Designing a minibinder against Fasciola thioredoxin domain-containing protein 17

This site on thioredoxin domain-containing protein 17 from Fasciola poses a mixed chemical problem. A small nonpolar patch of isoleucine, alanine and proline lies among acidic and basic side chains, so a binder has to cover the patch while leaving the surrounding charges either paired or exposed to water.

Target sequence: MAPSNLLIITLLWTATYAENVIDAGGAVIPTPVKTKRELIDAIARNEGKRIFILFKGTPENGIQWCSDCRNAQPFIDDALRQLPSDCVFLTVHVGNLVEWKNADNEFRNIPDLNVDSVPTLVDYSRRRILNLEQNPNTQRIVSFFHGS

Starting binder, 70 residues: VTEEEEAIERWSLEFYEELLAAMERVLAQPNGPYFNASNPISRADYERVKRRYAIIRRRYERKRRREARQ

Backbone model:
Amino acid sequence: MAPSNLLIITLLWTATYAENVIDAGGAVIPTPVKTKRELIDAIARNEGKRIFILFKGTPENGIQWCSDCRNAQPFIDDALRQLPSDCVFLTVHVGNLVEWKNADNEFRNIPDLNVDSVPTLVDYSRRRILNLEQNPNTQRIVSFFHGS
Amino acid sequence: VTEEEEAIERWSLEFYEELLAAMERVLAQPNGPYFNASNPISRADYERVKRRYAIIRRRYERKRRREARQ
């Protein structure tokens, strides 16, 4: 009886199969980013992986002012269950309605990105943008994580 | 090049300079509050970002030298 070699082969096979079929377990950072400095620090910590950034309105007293952000959130939450293991997901709170309408808002001026609406999902590592104001659905977001 | 386009280029340089400085702090403090053991950055990641910055900086400086000569 020499089960250890068989177990090693099985474990390698299972690990390879899981990565090829289902690649889930990416890191969702729970603390929202509220400033440019916080965003830069979060990016700096995570440059070893692909970085996705959701830009959304800042809730006040637990109430999200952005109706499109409220509508998209359930689909975003569902899609995050399939975030690939080589990815990190950050949330940016861009401010209340008044702060967001200000053209000098810091999040409107991030280099190589044109974030001009919320909710917007950004693939920072590849400089791709997905507007979620319309047609938010889980599969569209999951496809965006995979680069399609 | 418009005044707005030049301002965007300066902001891009400043963003990357701040990002590189932040990455240096992370690399200098591997057990500090910025270290992520499950997703650490490497010296190779820093060098990749530094190369992107250098390309942008050279383009900016080249444009300034051409404008100064004319």

All structures here are computed rather than measured, as is every verdict on whether a replacement strengthens, weakens or preserves binding.

At the start, the binder's helix 1 lays F15 and L19 across the patch formed by target I40, I43, A44, I110 and P111. The following loop and helix 2 meet a more polar region that includes target E47 and D112. Each variant is made from the best design so far, called the parent.

1. A22->W changes a helix 1 alanine that only grazes target I40, D41 and A44. Per the model, it probably impairs recognition of the target severely, so the parent stays. No reliable binding pose emerges, which suggests that there is too little room for an indole so close to the target helix.

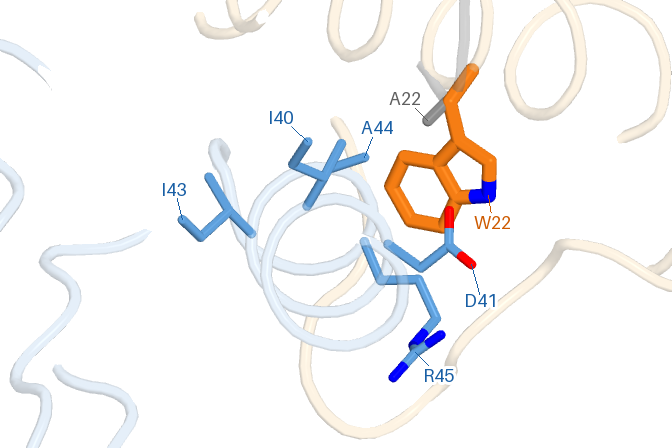
A22->W overlaid on the parent's pose, with the old side chain gray, the new one orange, and target I40, D41, I43, A44 and R45 blue. Dashes in these pictures mark polar contacts in a single prediction; only those that persist from model to model count as bonds in the text.

2. E18->V replaces a helix 1 glutamate that rests against target I40. The variant's predicted affinity drops sharply, and the model cannot place it with confidence. Valine is nonpolar, but it is also short and a poorer helix former, and it may match neither glutamate's reach nor its charge.

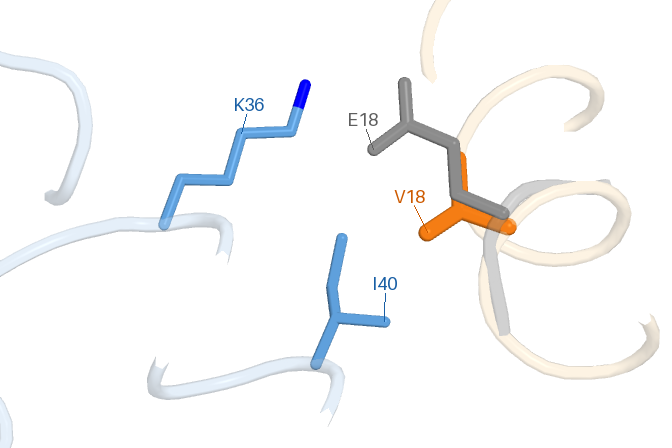
E18->V overlaid on the parent's pose, beside target K36 and I40.

3. E18->F puts an aromatic ring at the same contact with target I40. The prediction: a much worse binder, with no dependable pose. Since small and large hydrophobes both fare badly, the likely loss is an acid that suits nearby target K36 and R37.

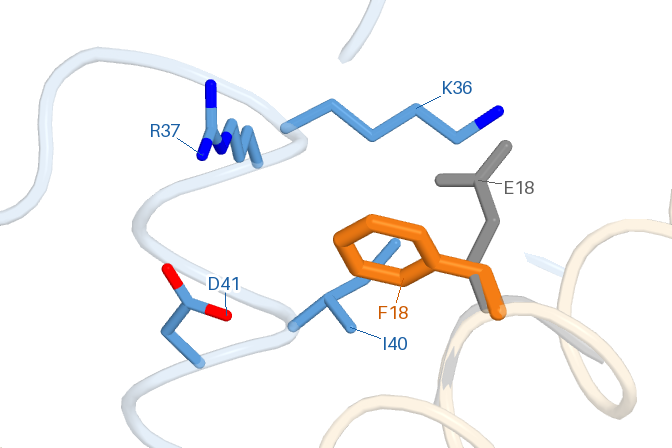
E18->F superimposed on the parent's pose, with target K36, R37, I40 and D41.

4. R48->W replaces a helix 2 arginine that forms a salt bridge with target E47 and hydrogen bonds to its backbone. Relative to the parent, modelled binding deteriorates greatly, and the docking becomes uncertain. Tryptophan has no positive charge and probably cannot reproduce this hold on both side chain and backbone.

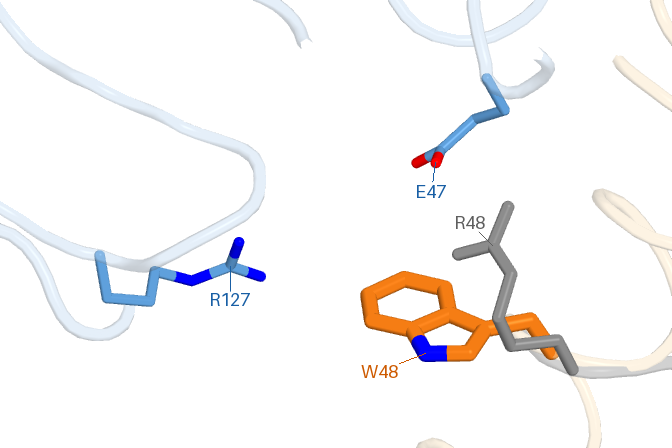
R48->W overlaid on the parent's pose, near target E47 and R127.

5. S38->N alters a loop serine that brushes target K49. Predicted binding comes out about level with the parent, and serine is retained. The asparagine has no lasting target contact, and binder N39 loses its hydrogen bond to target N46, so neither interaction appears to matter much.

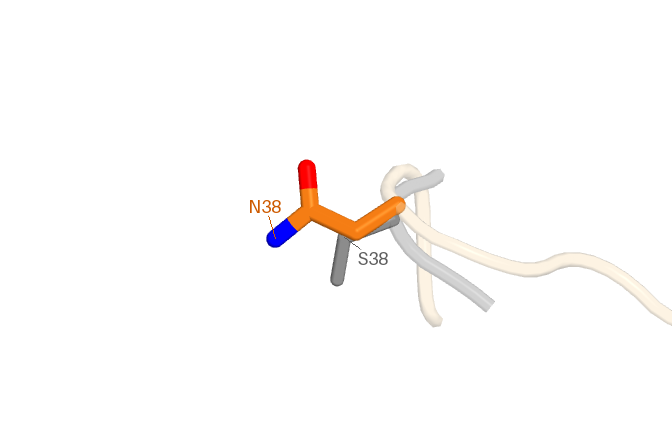
S38->N, with no target residue close enough to draw.

6. F15->M changes the helix 1 ring that sits against target I40, I110 and P111. The variant is predicted to be strongly affinity-lowering, and no trustworthy complex is found. Hydrophobicity alone seems insufficient here: a flexible methionine probably cannot span those residues as a broad, rigid ring does.

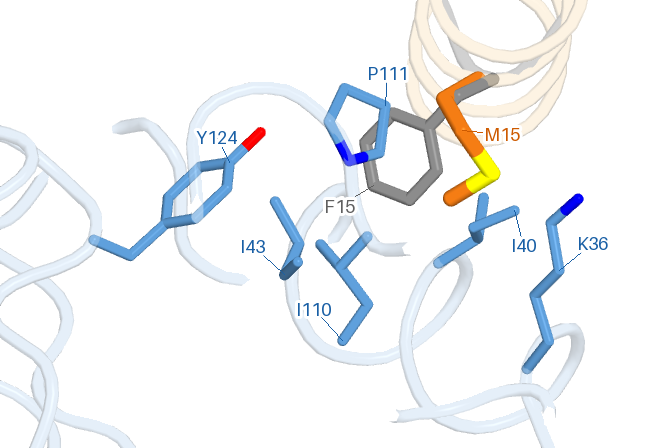
F15->M overlaid on the parent's pose, among target K36, I40, I43, I110, P111 and Y124.

7. A54->E adds an acid at a helix 2 position with no persistent target contact. Per the model, it probably enhances recognition, and this variant becomes the parent. The glutamate also stays clear of the target, while binder N39 loses its contacts with target N46 and K49, so the contacts do not explain the gain. One possibility is that E54 steadies its own arginine-rich helix through charge pairing.

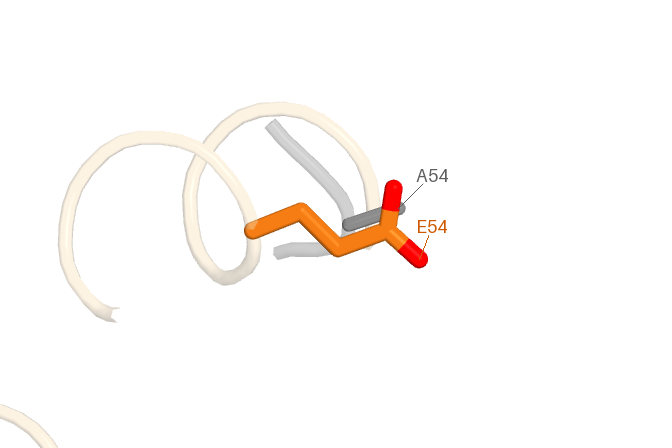
A54->E, with no target residue within drawing range.

8. R64->K exchanges basic residues late in helix 2, where the arginine does not engage the target. Predicted affinity is roughly maintained, and the parent keeps R64. Lysine makes no steady contact either. Binder W11 loses a contact it has with target E106 in this parent, apparently at little cost.

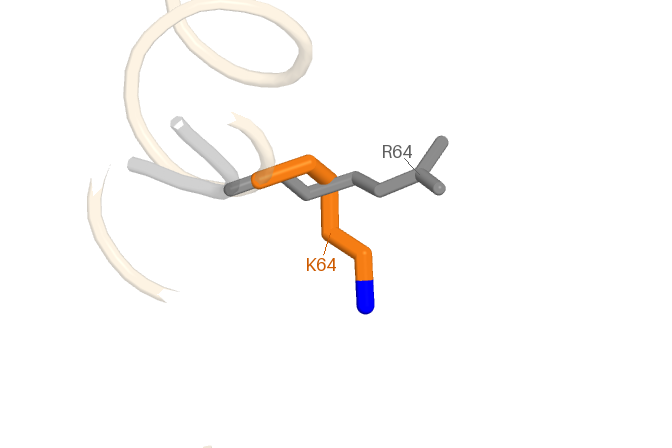
R64->K, with no target residue near enough to show.

9. E18->Y replaces the helix 1 glutamate, which in the current parent both touches target I40 and forms a salt bridge with target R37. The computed result: a far worse binder. Tyrosine lies against both residues, but the ion pair is gone, as is the one between binder R52 and target D112. Ring packing apparently does not make up for the lost charge interactions.

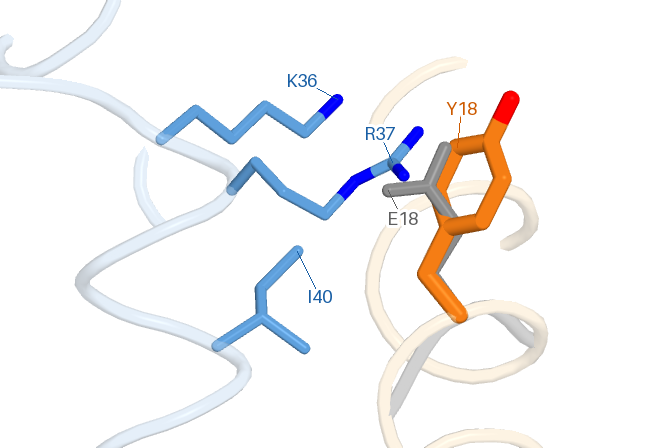
E18->Y beside target K36, R37 and I40.

10. E18->H substitutes a smaller, polar ring for that same partner of target R37 and I40. Against the parent, expected binding deteriorates steeply. Histidine keeps only the I40 contact, although binder W11 now reaches target I110 and binder N39 reaches target K49. All the replacements tried here remove the negative charge, which is the simplest explanation for their shared outcome.

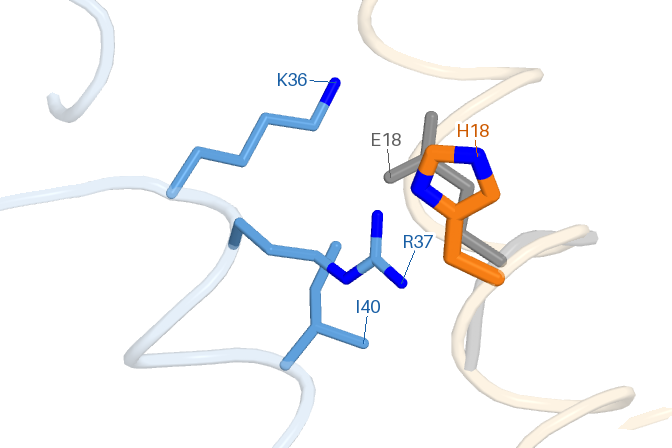
E18->H beside target K36, R37 and I40.

11. I41->R changes a binder loop isoleucine that leans on target E47. The prediction places it far below the parent. Arginine finds no steady partner, while binder Y34 gains contacts with target N46 and K49, and binder F35 with target E47. Binder R48 loses its hydrogen bond to the target E47 backbone, and binder W11 leaves target E106. The isoleucine may help hold the loop and helix 2 in register on the target.

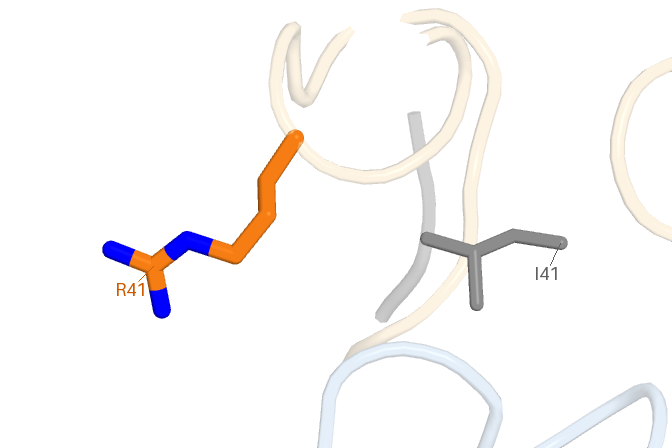
I41->R with the parent overlaid on the new pose and no target residue close enough to draw.

12. D45->E lengthens a helix 2 aspartate that lightly touches target E47 and G48. The model classes this variant as strongly affinity-lowering and gives it no convincing pose. The charge is unchanged, so geometry is the likely cause: an extra methylene could crowd the target loop or push the carboxylate toward target E47.

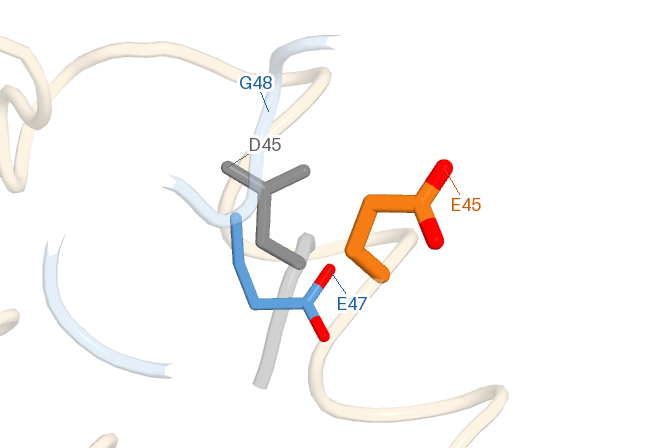
D45->E next to target E47 and G48.

13. R25->Y replaces a helix 1 arginine that pairs with target D41 while lying near the like charge of target R37. Per the model, it probably impairs recognition badly, leaving the bound arrangement unresolved. The salt bridge seems to be worth more than any relief from repulsion, though the ring's bulk may also contribute.

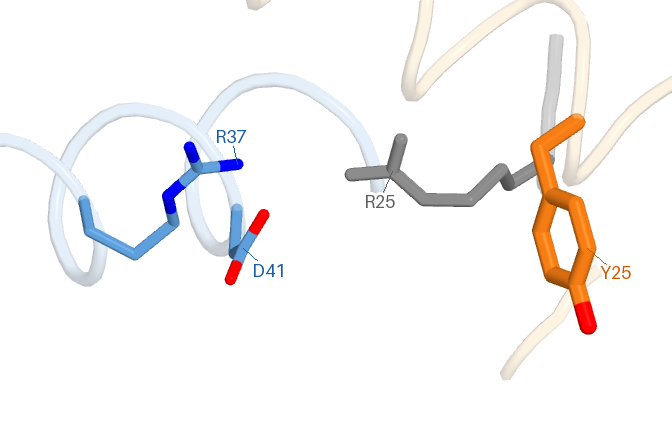
R25->Y superimposed on the parent's pose, with target R37 and D41.

14. M23->H changes a helix 1 methionine lying against target A44 and E47. Computed affinity decreases greatly. Histidine keeps both contacts and adds a hydrogen bond to target E47, while binder N39 bonds to that residue's backbone and touches target K49. However, binder R48 loses its own bond to that backbone. The new polar contacts may not repay this loss and the cost of partly burying histidine.

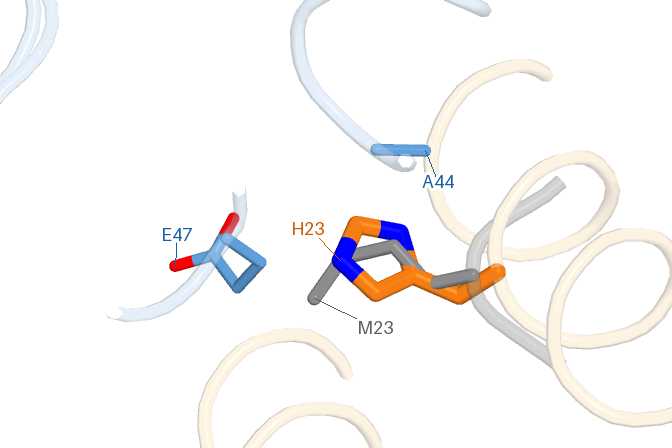
M23->H against target A44 and E47.

15. A22->Y returns to the helix 1 alanine that skims target I40, D41 and A44. The prediction: a much weaker binder, which the model cannot dock reliably. As with tryptophan, a large ring probably keeps the binder and target helices from approaching closely.

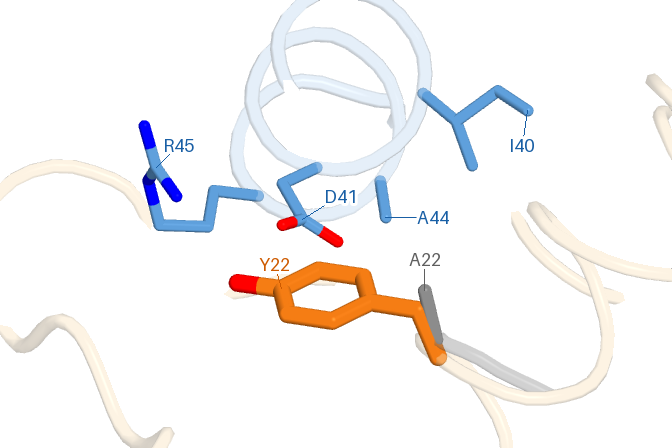
A22->Y overlaid on the parent's pose, with target I40, D41, A44 and R45.

16. A7->Q replaces an alanine early in helix 1 that has no regular contact with the target. Relative to the parent, predicted binding improves, and Q7 is carried forward alongside E54. Glutamine makes no steady contact either, and binder W11 loses its contact with target E106. The interface offers no clear explanation, so the effect may be indirect.

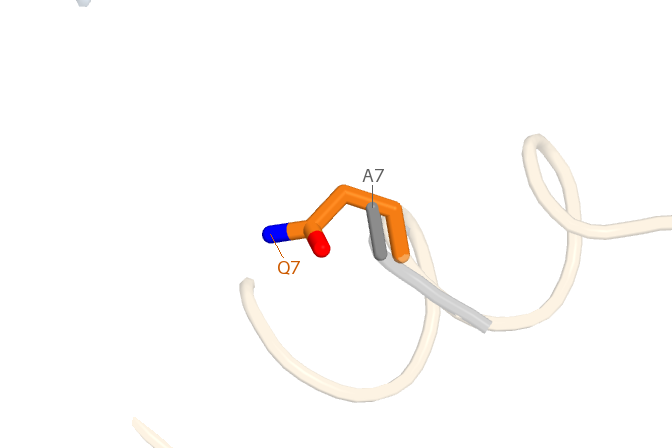
A7->Q with the parent overlaid on the new pose and no target residue within drawing range.

17. S12->D puts an acid in place of the helix 1 serine that rests on target P111. Modelled binding falls below the parent's, though less drastically than in the earlier losses, and serine stays. Aspartate still touches the proline, so the contacts do not account for the drop. Holding a charge against that nonpolar ring may carry a desolvation cost.

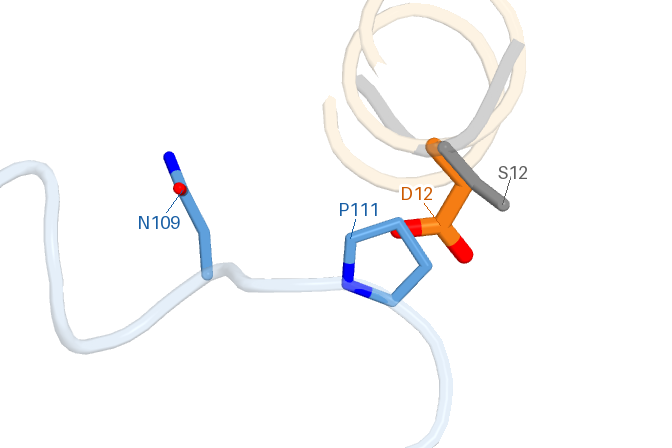
S12->D near target N109 and P111.

18. A22->E brings a flexible, charged side chain to the helix 1 position just touching target I40, D41 and A44. The variant is predicted to be strongly affinity-lowering and has no well-defined pose. Excess size could explain all three replacements here, and repulsion from target D41 may add to it in this case.

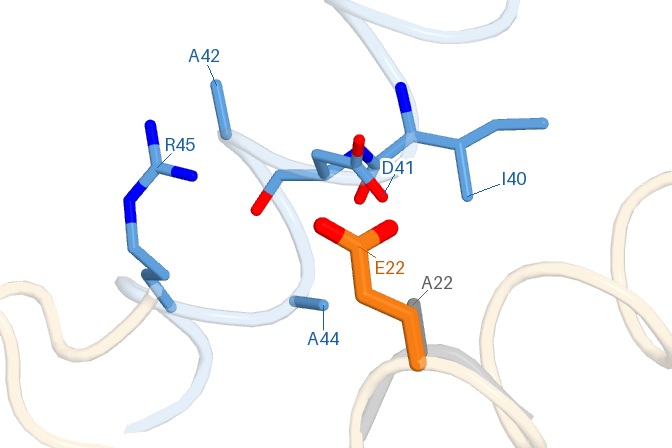
A22->E overlaid on the parent's pose, with target I40, D41, A42, A44 and R45.

The best design overall is A7->Q/A54->E, which has a confidently modelled interface and is predicted to bind far better than the start.

Final sequence: VTEEEEQIERWSLEFYEELLAAMERVLAQPNGPYFNASNPISRADYERVKRRYEIIRRRYERKRRREARQ

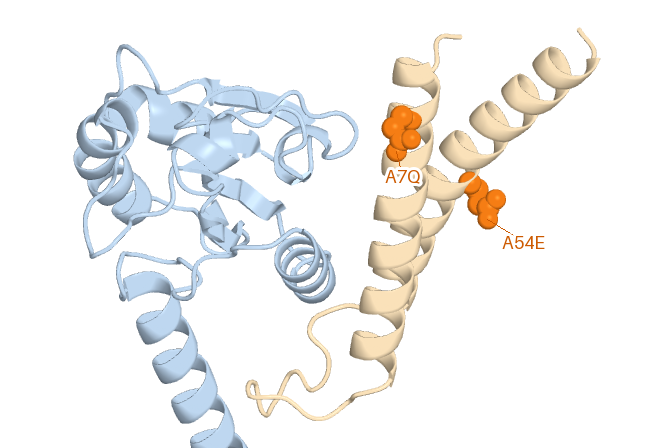
The final complex, with the target pale blue, the binder pale orange and the side chains from A7->Q/A54->E as orange spheres.

So what does this target want? The predictions favor a closely fitted nonpolar face on binder helix 1. That means an aromatic F15 over target I40, I110 and P111, a flexible, nonpolar M23 against target A44 and E47, a small alanine at 22, and a neutral serine at 12. Binder W11, Y16, L19 and V26 also contact the target in the final model, but no variant tests them.

Around that face, the predictions favor complementary charges: binder R25 for target D41, and binder R48 for target E47, with binder I41 and the short D45 close by. Glutamate is preferred at binder position 18, next to target I40 and R37, although its salt bridge is not a steady feature of every model. Binder V49 touches target E47 and binder R52 pairs with target D112, both untested by replacement.

The models argue against adding bulk at binder position 22, trading the interface charges for rings, lengthening D45, or putting charged or polar groups in place of S12, M23 and I41. Both predicted gains come from replacing alanines outside the interface with polar residues, so the favored approach is to preserve the contact face and explore the helix positions away from it.